Target, a bacterial OmpR/PhoB-type domain-containing protein: MLILTFEDSEEEILNHIISCVNTGARAFQVIENAKTNLSFNGLEIDNINRLVRKQKQEIDLTFTEFEILYLLANNLGRVFSKEQIYDIVWKESYSGDYNIVMSHIRNLREKIEDNPSKPIYIQTVWGVGYRFNKNLSSGL

Starting binder, an 80-residue minibinder: SLKEEYLSRFISMVLDKDSEVVLIKAEDYKVLVVRDKNGNVAALAYSRKKKKEYLFVFGDEWREKSPEEVFFEAVREINQ

The predicted pose of the binder on its target:
Amino acid sequence: MLILTFEDSEEEILNHIISCVNTGARAFQVIENAKTNLSFNGLEIDNINRLVRKQKQEIDLTFTEFEILYLLANNLGRVFSKEQIYDIVWKESYSGDYNIVMSHIRNLREKIEDNPSKPIYIQTVWGVGYRFNKNLSSGL
Amino acid sequence: SLKEEYLSRFISMVLDKDSEVVLIKAEDYKVLVVRDKNGNVAALAYSRKKKKEYLFVFGDEWREKSPEEVFFEAVREINQ
């Protein structure tokens, strides 16, 4: 990966390029308000550093546990089946038991939920899959 | 200069009608991600806190990465 740094004043090369594209009648996708950090009722997810904190205390997640948490928290309220979680997180054709997703969800809940038996962050939708609770985004 | 050459190539990629171009905005960052028809990936990122712009030229391993994955990698590199 090559990185070139430009010492720029207040005039952004990027803004100039964007202006040129807009005047050229070419459409491109814009993603507004991308979040580098997510916060839900005392659970903080730092997507840059792959760090999770609860009540300001760092929680040590495995790589797979973080990937599952990230997938769900980035898609609030969307239900993912265990098969969908496996295919997205492991990034390969299934060659084992999709029930390993259930074990990772259990371990993740043990680490982030106040009461893993009554989870508020990672919810089971019985017969369908798992979702991140969309009602936590208000910071309660 | 070398910087001017790479910047010119980036602008050409962005202006190519066959390129996928995504602008991702966050509180402290703006990142213009481009993938051309051959799968080459580059990004131009502005850091509001650093007051700098960074041109990233990614290797072939990034050919299948999402624009969001490119955005987070660029931001991680800026903060190193």

The site centred on the target's N-terminal region. In the starting design, binder strand 4 paired with the target's first strand at L2, L4 and F6, while binder strand 1 paired with target Q29 and I31. Between them, binder helix 1 and the face of the binder's sheet covered a hydrophobic patch formed by target I13, L14, I17, I18 and V21. Binder helix 2 reached target M1, I3, T36, N47 and I48. Nothing was tested at the bench: the structures and all changes in binding are a model's predictions. Each mutant carried one substitution in the binder and was compared with the current lead, initially the starting design.

K17G left predicted affinity about where it was. Binder K17 sat in the loop after helix 1 and only grazed target R26, as did the glycine that replaced it. The lysine side chain seemed to contribute little, and the starting design remained the current lead.

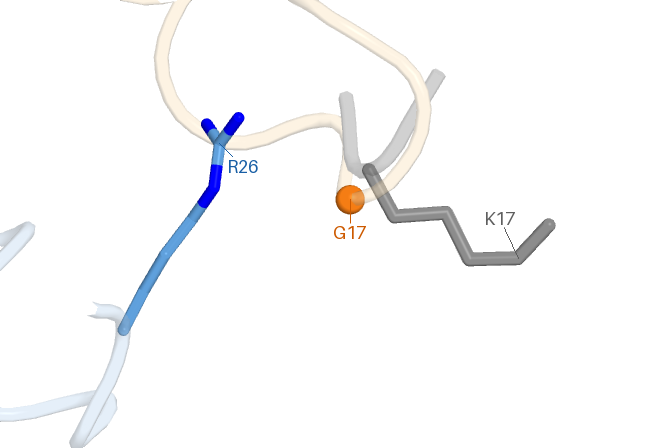
K17G beside target R26, with the old side chain in gray, the new one in orange and the target in blue. Throughout, dashed lines are the polar contacts of just the one model drawn; the text follows the consensus of the predictions, so the two can differ.

With L32M, on binder strand 2, the modelled interaction was essentially unchanged. Leucine had rested on target L14, and the longer, more flexible methionine also reached target I17 and F28. However, binder L7 lost its contact with target F6, so the gain may have been offset. The substitution was not kept.

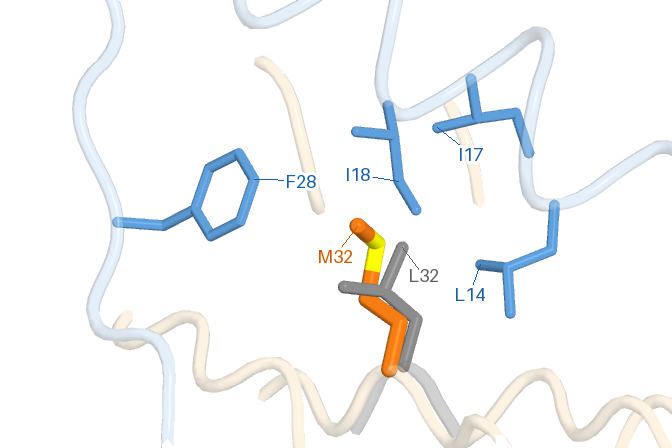
L32M among target L14, I17, I18 and F28.

F72R raised predicted affinity. On binder helix 2, phenylalanine had lain against target T36 and N47, whereas arginine lay along N47 and I48, despite the like charge of target R50 nearby. Binder Y29 now touched target T36, and binder Y54 touched target I3. A long, flexible side chain with a polar tip may have suited this partly polar loop better than a rigid ring. This mutant became the current lead.

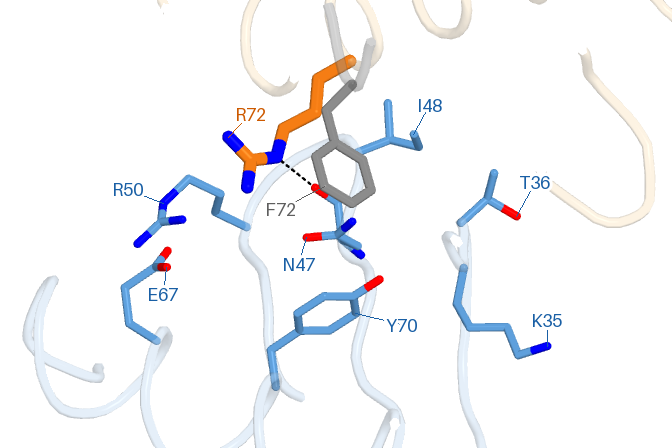
F72R with target T36, N47, I48, R50 and neighbouring residues.

E73K, one position along helix 2, made no clear difference to predicted affinity. Lysine made fuller contact with target M1 than glutamate had, while binder Y46 and K51 lost their contacts with target S9. Either charge appeared acceptable beside the target's N-terminus, and the current lead kept E73.

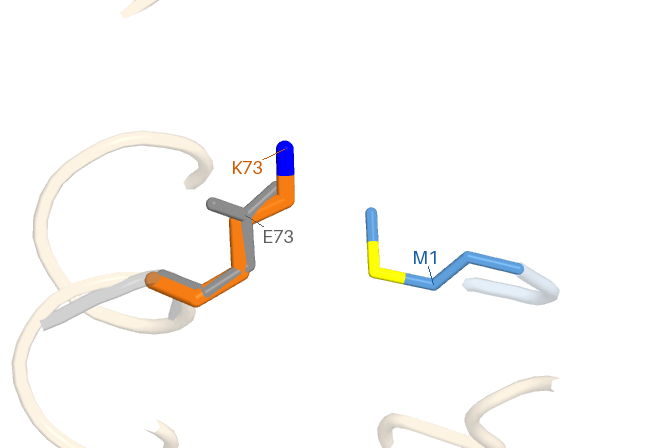
E73K next to target M1.

After E77V, the modelled interaction was about as strong as before. Glutamate, near the end of binder helix 2, had leaned on target M1 and I3. The shorter valine scarcely reached them, and binder Y54 also came away from target I3. These contacts were probably minor, and the substitution was set aside.

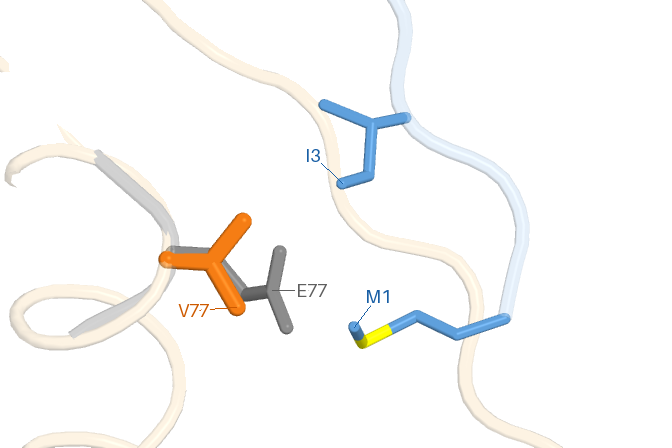
E77V near target M1 and I3.

K17L had no appreciable effect on predicted affinity. Leucine settled against target R26, which lysine had only brushed, and binder E68 lost contact with target I31. As with glycine, the side chain at this loop position appeared to matter little, so K17 stayed.

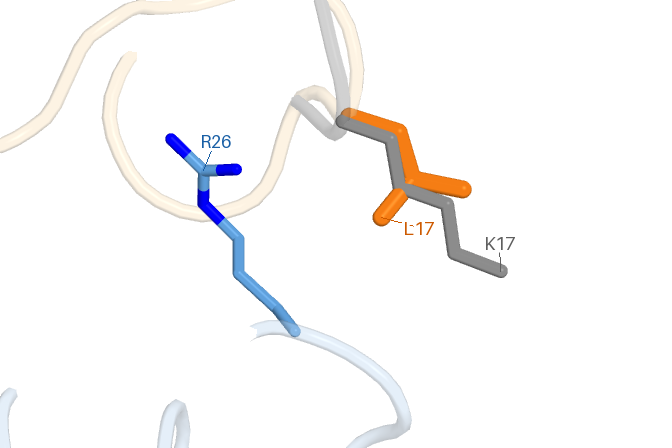
K17L alongside target R26.

For L2E, at the start of binder helix 1, predicted affinity held steady. Leucine had been at the fringe of target L4, and glutamate made no lasting contact with the target. Binder Y54 again left target I3. Position 2 seemed peripheral enough to accept a charge, but the substitution was not carried forward.

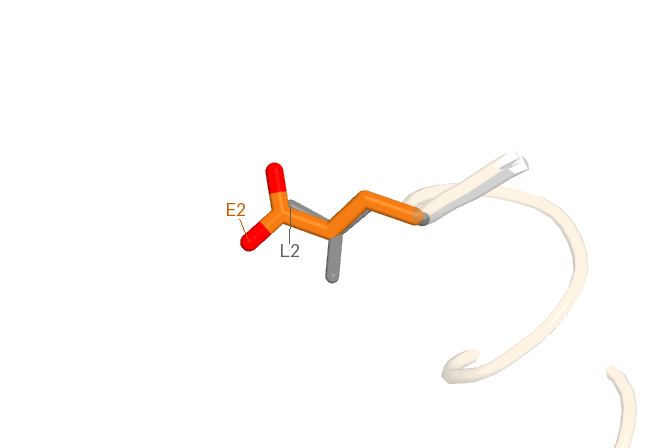
L2E, with no target residue near enough to be shown.

Y29W left the modelled interaction neither stronger nor weaker. Tyrosine on binder strand 2 had rested against target T36, but the larger tryptophan hardly met it. Elsewhere, binder F56 picked up target M1. The extra ring area found no additional surface to cover, and the current lead retained Y29.

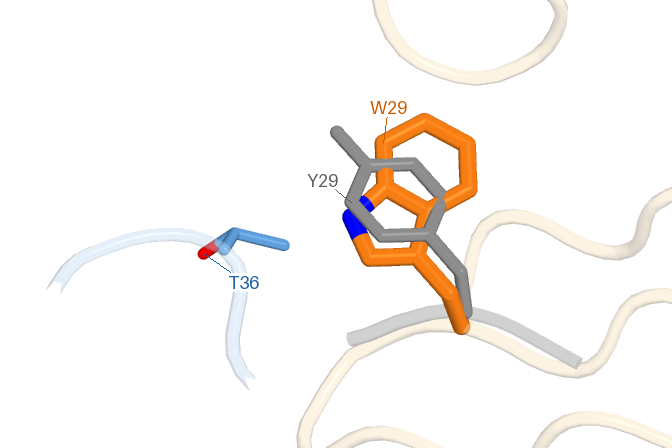
Y29W beside target T36.

With Y46F, the modelled interaction got stronger. Tyrosine on binder strand 3 had touched target S9 and E11 and hydrogen-bonded to the S9 backbone. Phenylalanine kept the packing without that bond, while binder Y54 lost target I3 and binder F71 lost target A34. The contacts did not explain the gain, though a partly buried hydroxyl can cost more to strip of water than its bond repays. The current lead now carried F72R and Y46F.

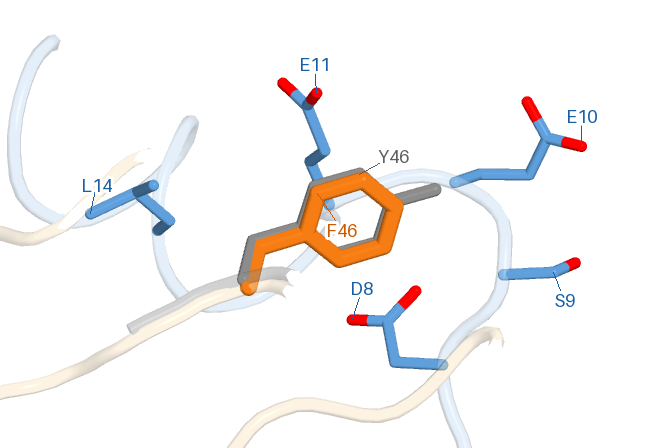
Y46F against target D8, S9, E10, E11 and L14.

L23K caused a large fall in predicted affinity. Leucine on binder strand 1 had faced target I18, F28 and V30, with its backbone bonded to target Q29 and I31. Lysine kept these contacts, but put a charge among hydrophobic side chains, which was the likely cost. The pose also shifted: binder K25, K30 and R72 lost contact with target V30, E11 and I48 respectively, and binder K65 moved toward target N75 and R78. The mutant was discarded.

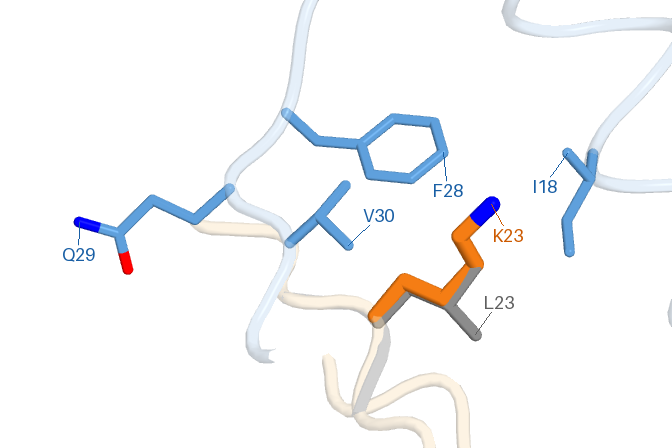
L23K among target I18, F28, Q29 and V30, with the old binder superimposed on the new pose.

R72Y weakened the modelled interaction. Arginine had stretched along target N47, I48 and R50. Tyrosine instead lay against target T36 and L38, with a backbone hydrogen bond to target Y70, and binder E73 came off target M1. Both aromatic residues tried here touched T36 and missed I48, which suggested that reaching along the N47–R50 segment was arginine's advantage. R72 was retained.

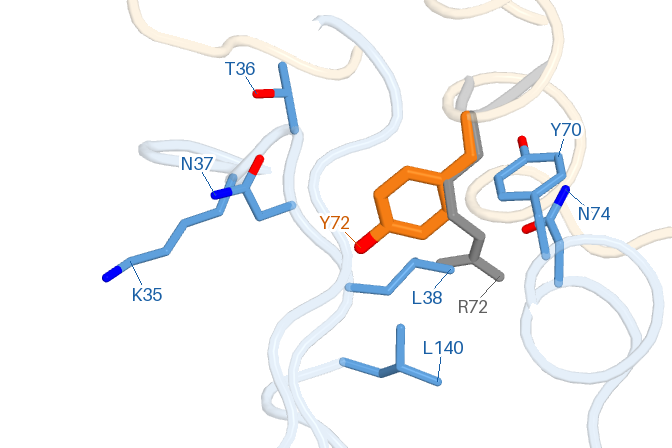
R72Y near target T36, L38 and Y70, with the old binder overlaid on the new pose.

E27D brought a rise in predicted affinity. In the binder loop between strands 1 and 2, glutamate had made only glancing contact with target A34. Aspartate, one methylene shorter, fitted against target K35 and T36 and hydrogen-bonded to both the backbone and side chain of T36. Binder F71 gained target I48, although binder K25 lost its backbone bond to target N33. The shorter side chain apparently held the same charge where it could be used. E27D joined F72R and Y46F in the current lead.

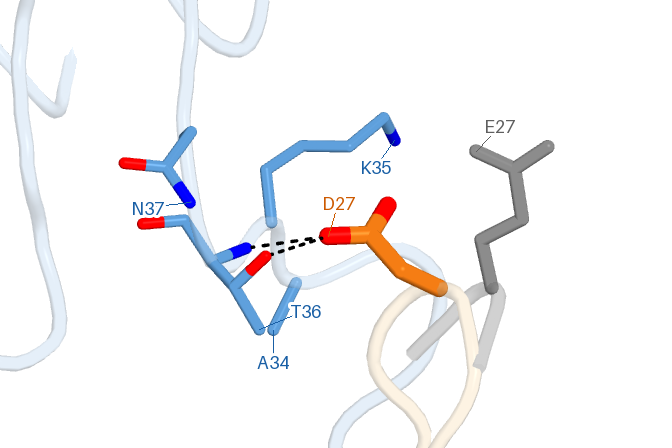
E27D beside target A34, K35, T36 and N37.

With I24E, predicted affinity fell sharply. Isoleucine on binder strand 1 had packed against target I31, and glutamate still touched it, but offered a carboxylate to a nonpolar partner. Glutamate also favors a strand less than the β-branched isoleucine does. Either effect could have loosened the interface, where binder L23, D27 and R72 lost contact with target V30, K35 and R50 respectively. The current lead kept I24.

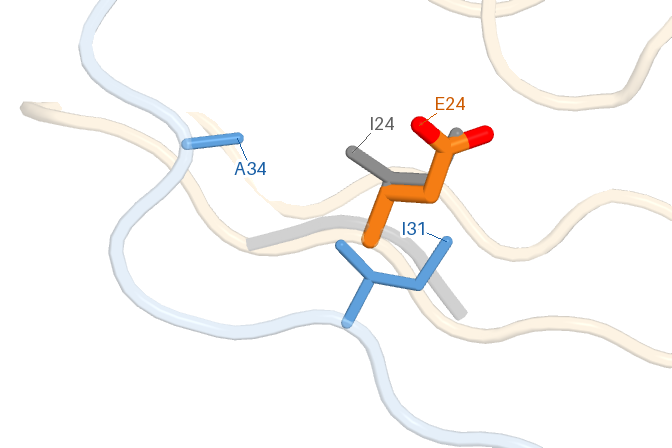
I24E with target I31 and A34.

E68I made the modelled interaction weaker. Glutamate on binder helix 2 had been in marginal contact with target I31 and K91, and isoleucine had no stable partner on the target. A new salt bridge between binder R72 and target E67 did not compensate. Such faint contacts explained little, although the lost attraction to target K91 may have contributed. The substitution was dropped.

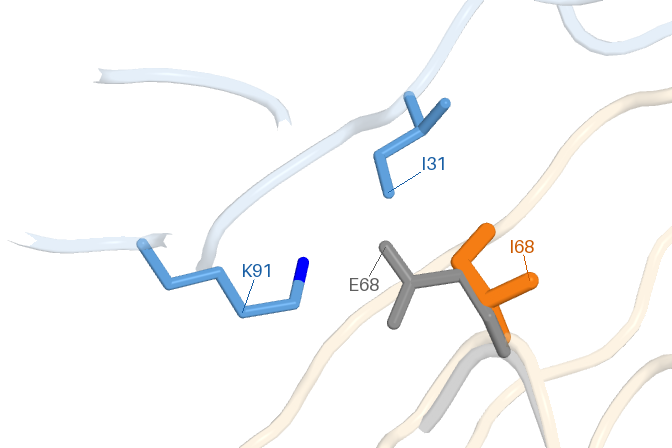
E68I near target I31 and K91.

K17E produced no real change in predicted affinity. The reversed charge might have attracted target R26, but glutamate only skimmed it, as lysine had. Small, hydrophobic, positive and negative residues had thus all behaved alike in this binder loop, and the current lead was unchanged.

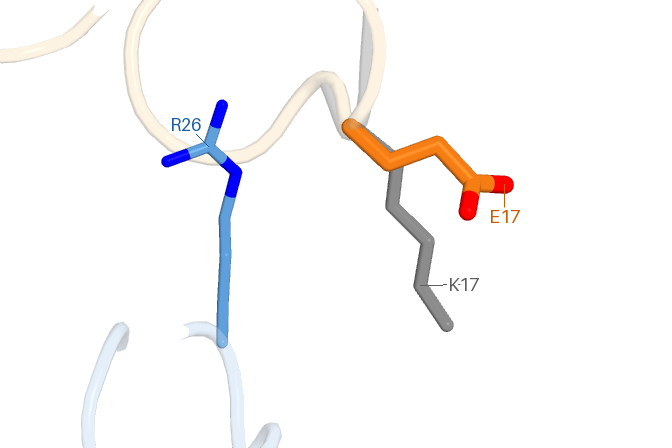
K17E next to target R26.

Under E53T, the modelled interaction stayed roughly level. Glutamate on binder strand 4 had hydrogen-bonded to the backbone of target I13 and L14, at the price of lying near the like-charged target D8. Threonine kept the strand pairing with target F6 and bonded to D8, but gave up the bonds to I13 and L14. Binder L7 regained target F6, while binder V14 left target I17 and binder D27 lost its bonds to target T36. Gains and losses may have cancelled, and E53 stayed.

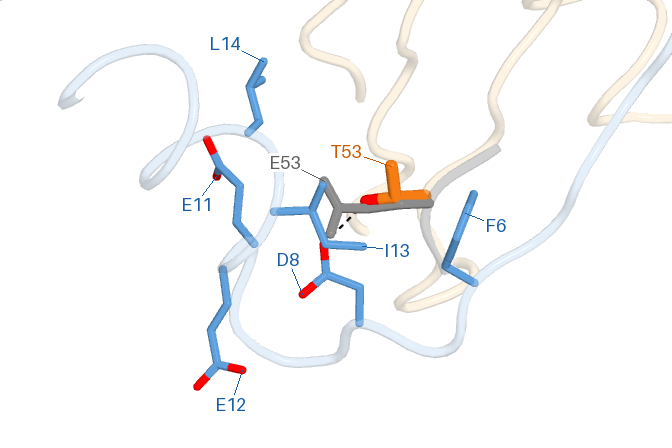
E53T among target F6, D8, E11, I13 and L14.

D27S lowered predicted affinity by a wide margin. Serine lost aspartate's packing on target K35 and T36 and its hydrogen bonds to T36, keeping only a slight contact with target A34. Binder K25 recovered its bond to target N33, but binder L23 lost target V30 and binder F71 lost target I48. With glutamate also inferior, the position seemed to need both aspartate's length and its charge. The T36 bonds were probably not the whole explanation, since E53T had lost them without a net penalty. D27 was kept.

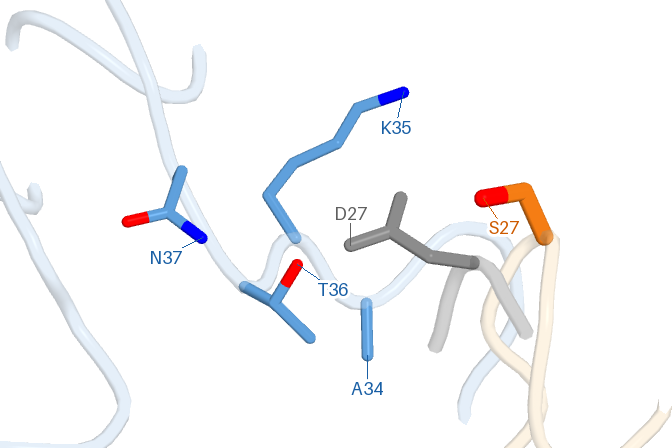
D27S beside target A34, K35, T36 and N37.

K51D did not noticeably alter predicted affinity. Lysine on binder strand 4 had touched target S9 and formed a backbone hydrogen bond with target D8. Aspartate bonded to the backbone of target E10 instead, and binder F46 lost contact with target S9. This looked like an even trade, and the substitution was not adopted.

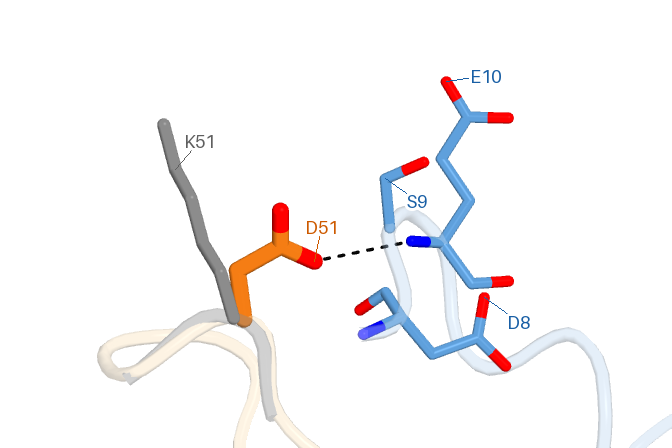
K51D by target D8, S9 and E10.

The best design overall carried E27D, Y46F and F72R. Its predicted affinity was far higher than that of the starting design, and its interface was modelled with confidence.

Final binder: SLKEEYLSRFISMVLDKDSEVVLIKADDYKVLVVRDKNGNVAALAFSRKKKKEYLFVFGDEWREKSPEEVFREAVREINQ

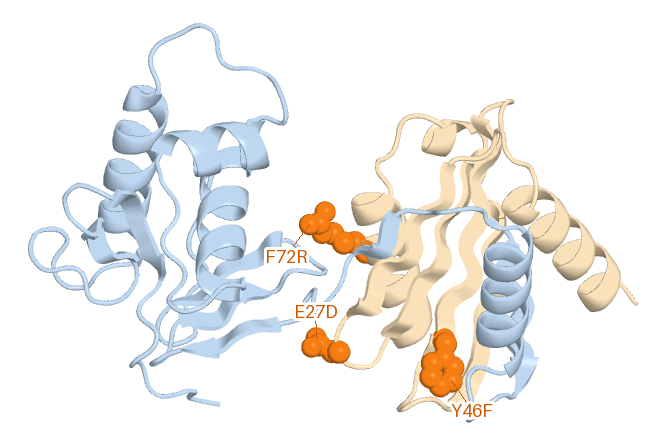
The final complex, with the target in pale blue, the binder in pale orange and the side chains that differ from the start as orange spheres.

The predictions favored a binder that paired with both target strands, L2–F6 and Q29–I31, and kept hydrophobic side chains on the latter. Binder L23, facing target F28 and V30, and binder I24, on target I31, were sensitive points where a charge was very costly. Binder L7, F10, I11, V14, L15, L32 and L44 covered the target helix from I13 to V21. Of these, only L32 was varied, and methionine served equally well there.

Around this core, the predictions favored aspartate at binder position 27, against target K35 and T36, over either glutamate or serine. They preferred phenylalanine to tyrosine at position 46, beside target S9 and E11, and arginine to an aromatic ring at position 72, along target N47, I48 and R50. Glutamate did better than isoleucine at position 68. Binder positions 2, 17, 29, 51, 53, 73 and 77 tolerated the substitutions tried without predicted benefit. The changes to avoid, on these predictions, were charges at 23 and 24, loss of the aspartate at 27, a ring at 72 and isoleucine in place of the acid at 68.